# Tuning a nanobody against a nuclear transport factor 2 family protein

Our target is a nuclear transport factor 2 family protein from Actinomycetota, or possibly one domain of it: MSVHDDLLELERAAWKAFSSDGDSAAAFYEQVLARHVLMLLPGGLVIDDRAQIVDSMRGAPWTSFELSNERVLQLTEGSAVGAYQATARRGKSDYTALFNSTYVREGDSWRLAVHQQTPV

And here is the nanobody we start from: QVQLVESGGGLVQAGGSLTLSCVASGRTSSNNLMGWFRQAPGKEREFVAAIFGSGGSTNYADSVKGRFTISRDDAKNTVYLQMNSLKPEETAVYYCAAKLDLFGIYNEDDYEYWGQGTQVTVSS

A model of the two together, with the target as the first chain:
Amino acid sequence: MSVHDDLLELERAAWKAFSSDGDSAAAFYEQVLARHVLMLLPGGLVIDDRAQIVDSMRGAPWTSFELSNERVLQLTEGSAVGAYQATARRGKSDYTALFNSTYVREGDSWRLAVHQQTPV
Amino acid sequence: QVQLVESGGGLVQAGGSLTLSCVASGRTSSNNLMGWFRQAPGKEREFVAAIFGSGGSTNYADSVKGRFTISRDDAKNTVYLQMNSLKPEETAVYYCAAKLDLFGIYNEDDYEYWGQGTQVTVSS
Repeated sequence: MSVHDDLLELERAAWKAFSSDGDSAAAFYEQVLARHVLMLLPGGLVIDDRAQIVDSMRGAPWTSFELSNERVLQLTEGSAVGAYQATARRGKSDYTALFNSTYVREGDSWRLAVHQQTPV
Repeated sequence: QVQLVESGGGLVQAGGSLTLSCVASGRTSSNNLMGWFRQAPGKEREFVAAIFGSGGSTNYADSVKGRFTISRDDAKNTVYLQMNSLKPEETAVYYCAAKLDLFGIYNEDDYEYWGQGTQVTVSS
């Protein structure tokens, strides 16, 4: 299976978890976050505490989501970037953003090291 | 889950100051993005401020920048909103809220847990 397919499958699995329940989303991030992580989020939020990131994912699920314009840029044998647009809805929230997820190899697994959201 | 209880509301003269408190219970405070919203009569709830983590990132609505300060004390599981130079149009019920996840911060649908609200009345 290609790095392209692996990263995009990870991102689609994340969105399925975000759309299931908060415990599923938190459990997914507990497994996928790298040892060192950095998130750049809307509103100027910068977060680098793994435990806080995992626990903050225990919210109500998205009711729908769509990913588009997927691309993968492999930087090295052990690092690659998945990028895409997502549109997601819950309640009256309609969230559209460009996503950047940078993965690194830790052993045999791809782990999320950097995550950035750019709302559109 | 999480229960949020606001306090510190009341009547204050225009130009005055007031500090709101929000005590959280249930989950550890280390896992939440916390915010303040307000709702004036006949209007929708609007974003005021948000904070993530102890000493963490903050964000403010343009209308309150420079006058309001959000802070937190994780040992007490408490988030504060210091409101200075209050204006009559800031009369509203102020609500403390806790995040659903790490997406979006400005809409009420981005927050899962809500307090009962505390009334702030700014007299002219």

The target site combines aromatic residues, including W15, F18, W62, Y95 and F99, with a greasy strand stretch around L45 and I47. Alongside are the helix residues Q52, D55 and R58, and a basic patch at R90 and K92. The nanobody meets this surface mostly with CDR3, where its F103 packs against the aromatics.

Every structure you will see, and every gain, loss or tie, is a computed estimate rather than a measurement. Numbering runs sequentially along each chain, without an antibody scheme. Mutations are always in the nanobody, and each mutant is built on and compared with the best design so far, which we call the template.

## 1. F52→E, S57→P, L100→R

We begin with F52→E and S57→P in CDR2 and L100→R in CDR3, and computed binding is about level. Glutamate gives up the ring's packing on target I47 and Q52, and proline leaves target L45. R100 rests on target R58, where leucine made a backbone hydrogen bond with G59. New packing by binder L102 and N107 may compensate. We keep the starting template.

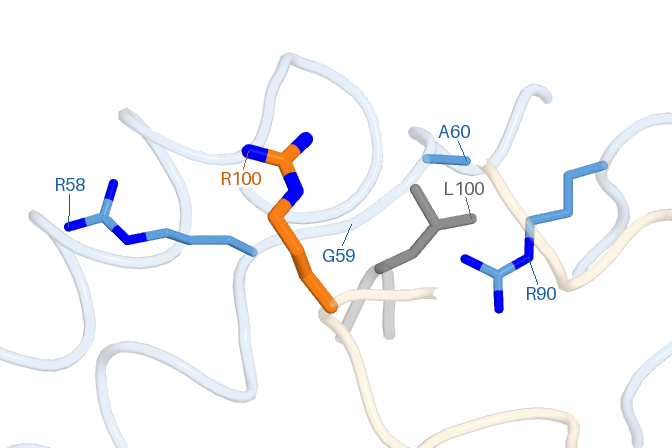
L100→R near target R58, G59 and A60, with the old side chain gray, the new one orange and target residues blue. Here and below, any dashes link polar atoms that lie close in one sampled model; the discussion ignores those that don't recur across predictions.

## 2. N31→S, S54→R

With N31→S in CDR1 and S54→R in CDR2, computed binding goes up. Residue 31 moves from target D55 to Q52, and R54 grazes Q52 where serine had no steady partner. Binder F52 also picks up target S56. Arginine plausibly suits the acidic neighborhood of target D49 and D55, though we cannot separate the two mutations. Both enter the template.

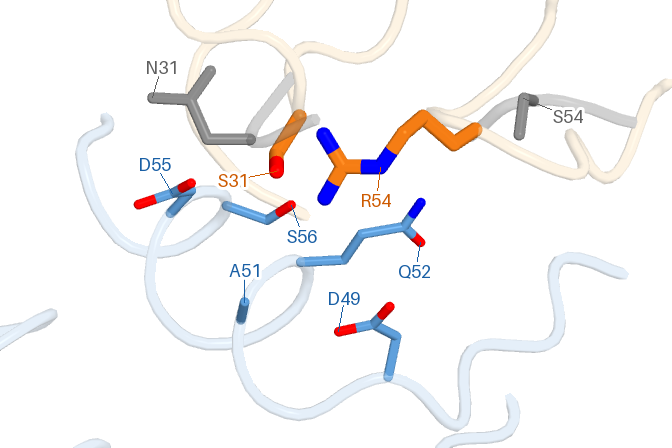
N31→S and S54→R beside target D49, Q52 and D55.

## 3. I105→F

I105→F, in CDR3, is predicted to diminish binding. Isoleucine lies against target G43, whereas the ring settles on P42. Despite new hydrogen bonds elsewhere, binder L100 loses its backbone bond to G59 and Y106 leaves G43. Perhaps the larger side chain nudges the loop out of position. I105 stays.

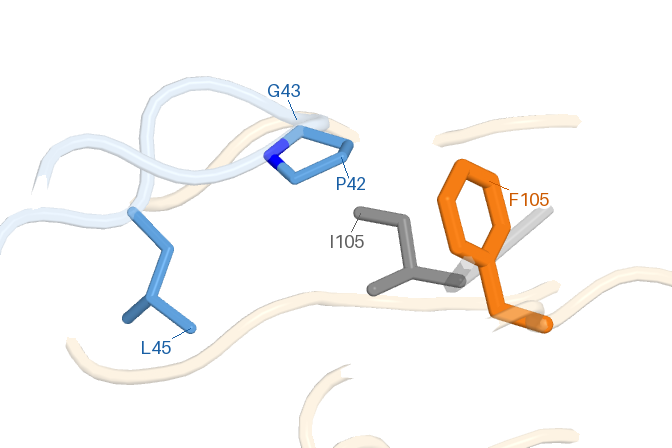
I105→F with target P42, G43 and L45.

## 4. D109→Y

The single CDR3 mutation D109→Y is predicted to boost binding. Aspartate packed on target S93, while tyrosine lies against K92, whose long aliphatic stem is a good surface for a ring. Next door, binder D110 gains a salt bridge to R90 and a hydrogen bond to S93, so part of the benefit may be indirect. We carry Y109 forward.

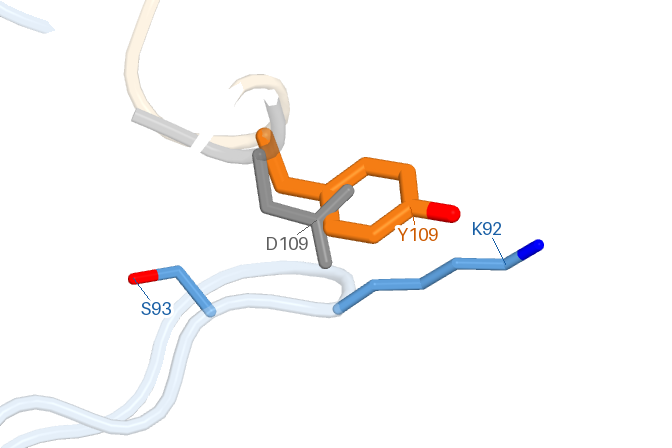
D109→Y next to target K92 and S93.

## 5. S57→L, L100→P, Y109→E

Combine S57→L, L100→P and Y109→E, and computed binding goes down sharply. No reliable pose emerges, so we can only consider the old contacts. Binder S57 packed on target L45, Y109 on K92, and the L100 backbone bonded with R58 and G59. Proline has no amide hydrogen to donate, which makes it one suspect. The template stands.

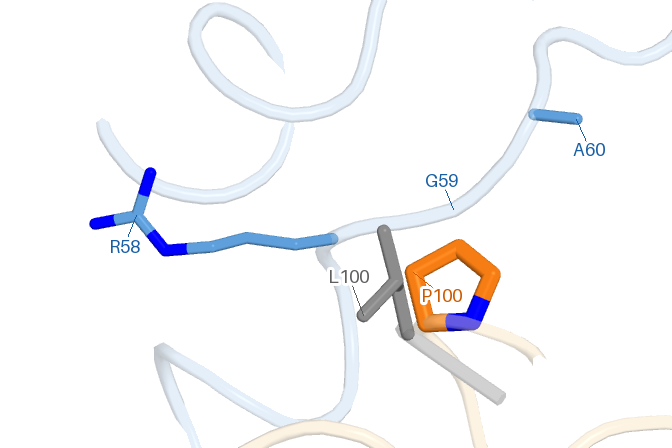
L100→P with target R58, G59 and A60.

## 6. L100→N, Y106→I, D110→S

Three CDR3 mutations, L100→N, Y106→I and D110→S, are predicted to diminish binding greatly. The model cannot place this mutant with confidence. Binder Y106 only brushed target G43, but L100 made backbone bonds and D110 held R90 and S93. Serine cannot form that salt bridge, which may be part of the cost. We keep none of them.

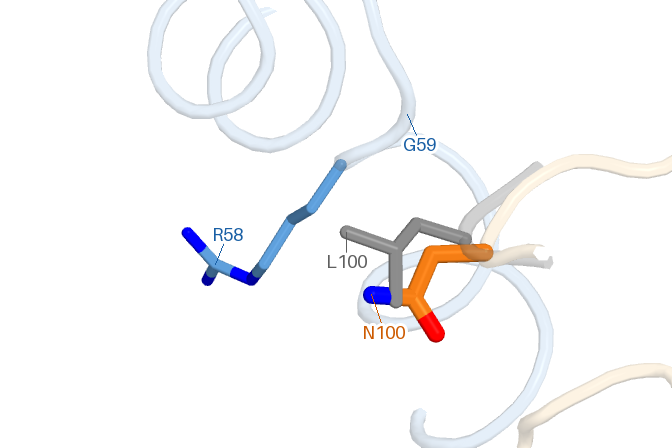
L100→N beside target R58 and G59.

## 7. S31→N, N107→G, Y109→D

Here S31→N and Y109→D restore starting residues, N107→G joins them, and computed binding goes down. N31 keeps target D55 but loses Q52, and G107 gives up a faint touch on S93. D109 trades packing on K92 for a backbone hydrogen bond to S93. Binder D110's salt bridge and L100's backbone bonds vanish too, consistent with Y109 supporting the loop. The template is unchanged.

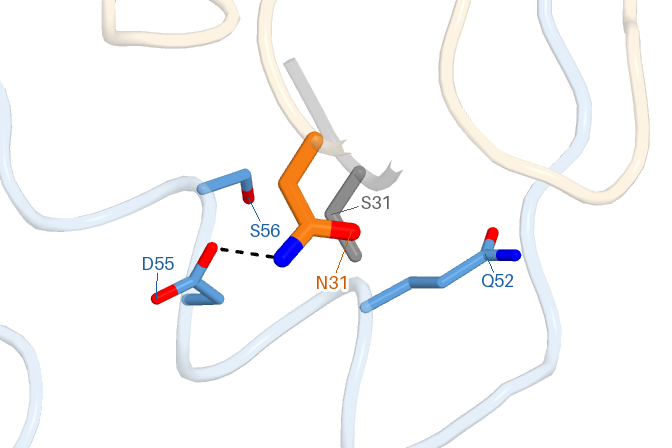
S31→N near target Q52, D55 and S56.

## 8. S31→K, G104→R, E112→A

A steep predicted fall in binding follows S31→K, G104→R and E112→A. The binding position becomes uncertain. In the template, S31 packs on target Q52 and D55, E112 bonds to the A60 backbone, and G104 just reaches Y95. A long arginine may not fit where glycine sat, although any of the three could contribute. We discard this mutant.

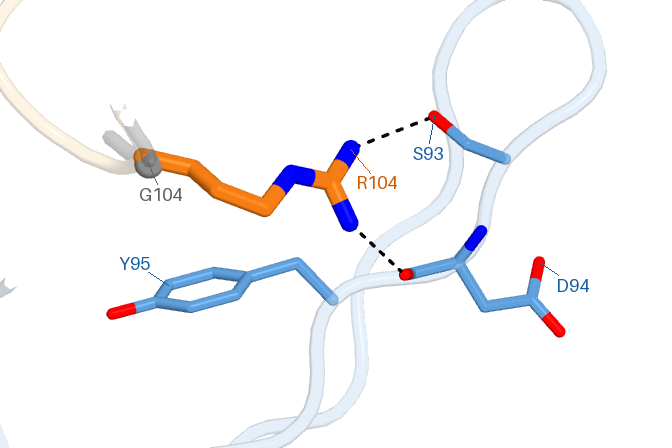
G104→R with target S93, D94 and Y95.

## 9. F52→N, D101→T, Y106→N

For F52→N, D101→T and Y106→N, computed binding goes far down. N52 keeps target I47 and hydrogen-bonds to Q52, but covers less surface than the ring. T101 loses the salt bridge to target R90, and N106 has no steady contact. Since mutant 1 tolerated losing F52, the missing bridge is the likelier cause. Nothing is carried forward.

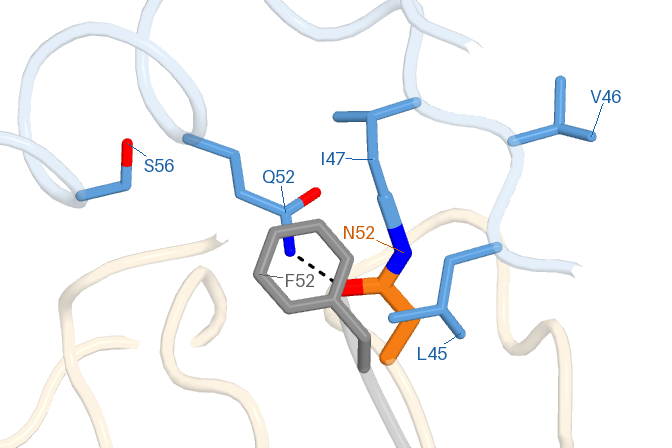
F52→N against target L45, I47, Q52 and S56.

## 10. L100→V, D110→G

The pair L100→V and D110→G is predicted to diminish binding severely. There is no dependable pose to inspect. Glycine removes the side chain that held target R90 and S93, while branched valine could disturb the backbone pairing with R58 and G59. As in mutant 6, both positions change together, so we cannot divide the blame. We retain the template.

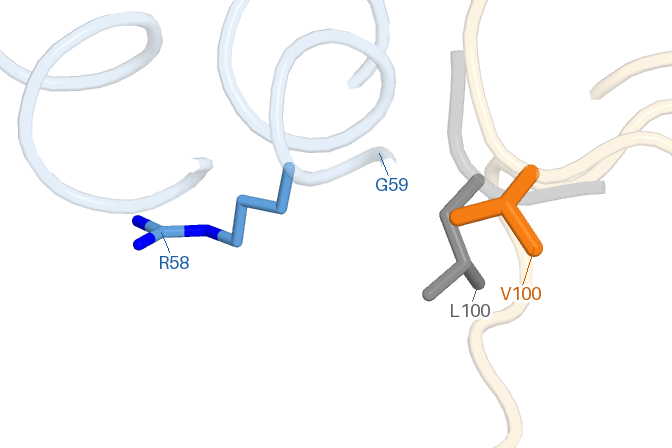
L100→V near target R58 and G59.

## 11. D101→E, Y109→L

With D101→E and Y109→L, computed binding goes down a long way. The complex is too uncertain to show new contacts. Glutamate keeps the charge that paired with target R90, but its extra length may spoil the fit beside G59. Leucine, meanwhile, removes the ring from target K92. Neither mutation is kept.

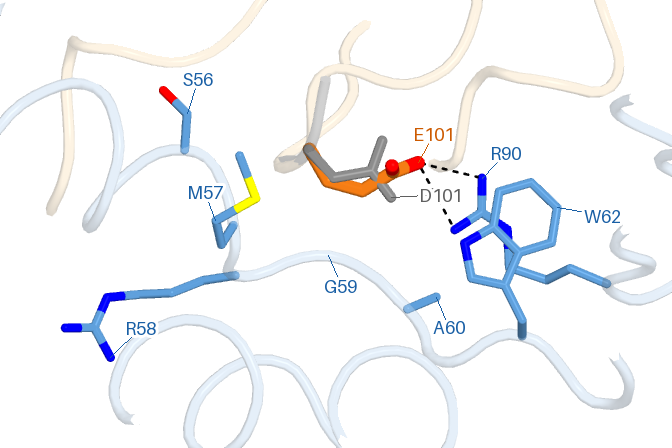
D101→E among target G59, A60, W62 and R90.

## 12. Y106→D, Y109→H

Y106→D together with Y109→H leaves computed binding essentially unchanged. D106 loses only a marginal contact with target G43, and H109 packs on both K92 and S93. Binder F52 and F103 shed some packing, while E112 gains some. It appears that another flat ring can serve at 109, but we stay with the template.

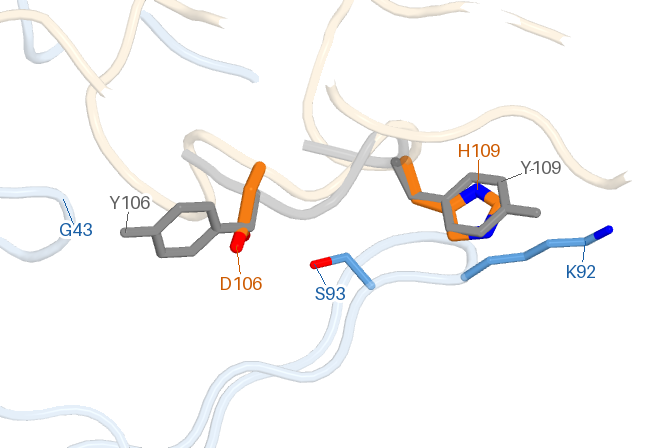
Y109→H and Y106→D with target G43, K92 and S93.

## 13. D101→Y, Y106→R

Now take D101→Y and Y106→R, which are predicted to diminish binding heavily. No convincing arrangement of the complex is found. Tyrosine puts a bulky neutral ring where aspartate paired with target R90, and arginine replaces a light touch on G43. I suspect position 101, though it never changes alone. We set this mutant aside.

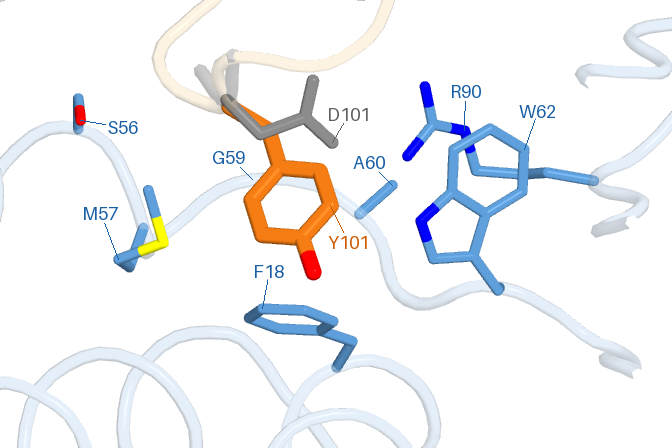
D101→Y surrounded by target F18, G59, W62 and R90.

## 14. G55→R

G55→R, in CDR2, makes no clear difference to computed binding. Glycine had no steady contact, and arginine reaches a salt bridge with target D48, while binder S31 loses Q52. A surface salt bridge may barely repay the cost of displacing water and ordering a long side chain. The template keeps G55.

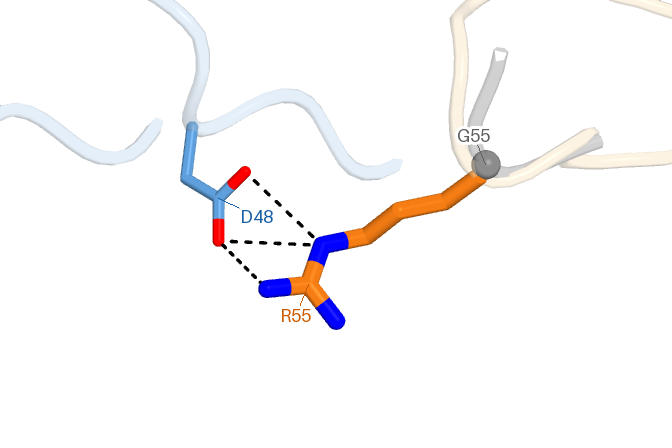
G55→R and target D48.

## 15. N32→Y, G55→R, S57→Q

Bring together N32→Y in CDR1 with G55→R and S57→Q in CDR2, and computed binding goes up substantially. Positions 32 and 55 have no steady target contact before or after. Where serine packed on target L45, Q57 packs on V46 and hydrogen-bonds to its backbone, a natural job for an amide beside a strand. Binder S31 also gains a hydrogen bond to D55, and I105 and Y106 settle on G43.

Q57 is the most direct explanation, especially as R55 alone was neutral, but Y32 could help by shaping the loops. All three enter the template.

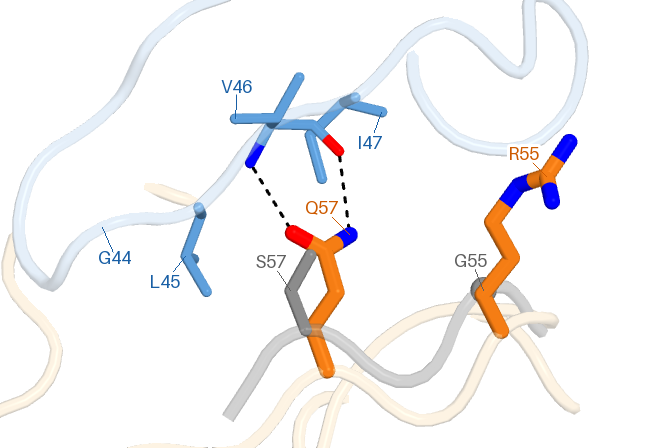
S57→Q and G55→R with target L45, V46 and I47.

## 16. S31→I, R54→S, L100→F

The combination S31→I, R54→S and L100→F is predicted to diminish binding markedly. I31 adds packing but cannot make serine's hydrogen bond to target D55. S54 loses the salt bridge that R54 makes with target D49 in this template. F100 merely skims the region where leucine packed on R58, and binder F52 leaves I47 and Q52. The losses may add up, and we keep the template.

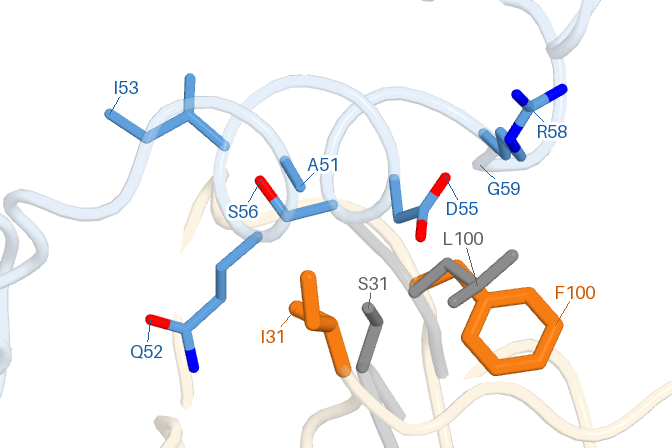
L100→F and S31→I near target Q52, D55, S56 and R58.

## 17. L100→Y

With L100→Y alone, computed binding goes down. Both side chains pack on target R58, so their own contacts do not explain the drop. Binder K99 now sits close to target R90, however, suggesting that a small loop shift brings like charges together. L100 remains.

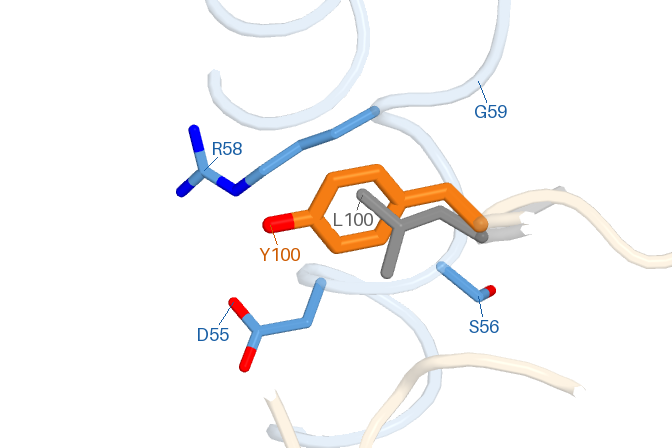
L100→Y beside target D55, R58 and G59.

## 18. L102→W, E112→N

The CDR3 mutations L102→W and E112→N are predicted to diminish binding. Tryptophan keeps leucine's contacts with target L41 and S56 and adds M39 and I47, while N112 loses most of glutamate's packing on G59 and A60. Binder S31 loses its hydrogen bond, F52 and Y106 lose packing, and K99 again approaches R90. The large ring may be displacing its neighbors. We adopt neither mutation.

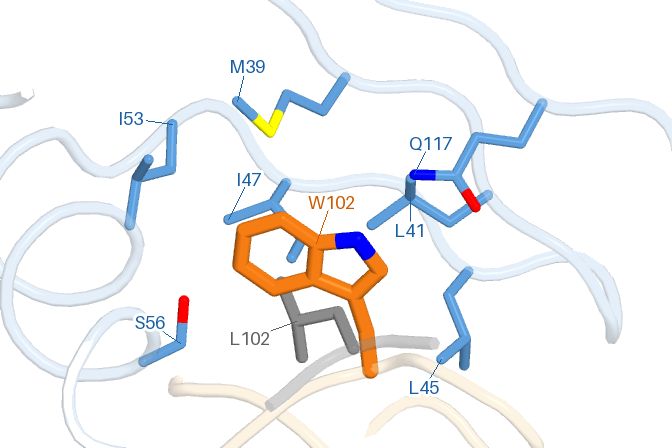
L102→W among target M39, L41, I47 and S56.

## What this target wants

The best design is mutant 15, predicted to bind far better than the start, with a confidently modelled interface. It carries N31→S, N32→Y, S54→R, G55→R, S57→Q and D109→Y.

Its sequence is: QVQLVESGGGLVQAGGSLTLSCVASGRTSSSYLMGWFRQAPGKEREFVAAIFGRRGQTNYADSVKGRFTISRDDAKNTVYLQMNSLKPEETAVYYCAAKLDLFGIYNEYDYEYWGQGTQVTVSS

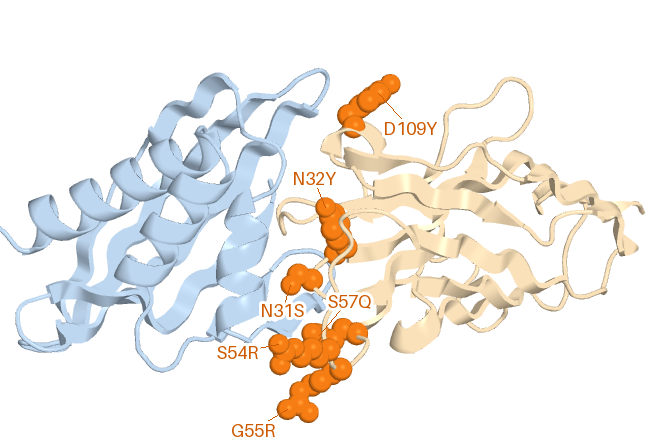
The whole final complex, with the target pale blue, the binder pale orange and side chains that differ from the start as orange spheres.

The predictions favor a hydrophobic CDR3 center with acidic residues on either side. Binder F103 sits among the target's aromatics, although it was never mutated, and leucines at 100 and 102 pack on target R58 and L41. Aspartates at 101 and 110 pair with target R90, and a ring at 109 lies along K92.

In the other loops, they favor a small hydrogen-bonding residue at 31 for target D55, arginine at 54 for D49, and glutamine at 57 for the V46 backbone, with F52 covering L45 and I47. These preferences come from combined mutations, so they are less certain than the case for Y109.

The predictions argue against aromatic rings at 100 and 105, and possibly 102, and against shifts that bring binder K99 toward target R90. Above all, be wary of replacing D101 or D110: every mutant that does so, always alongside other mutations, shows a large drop in computed binding.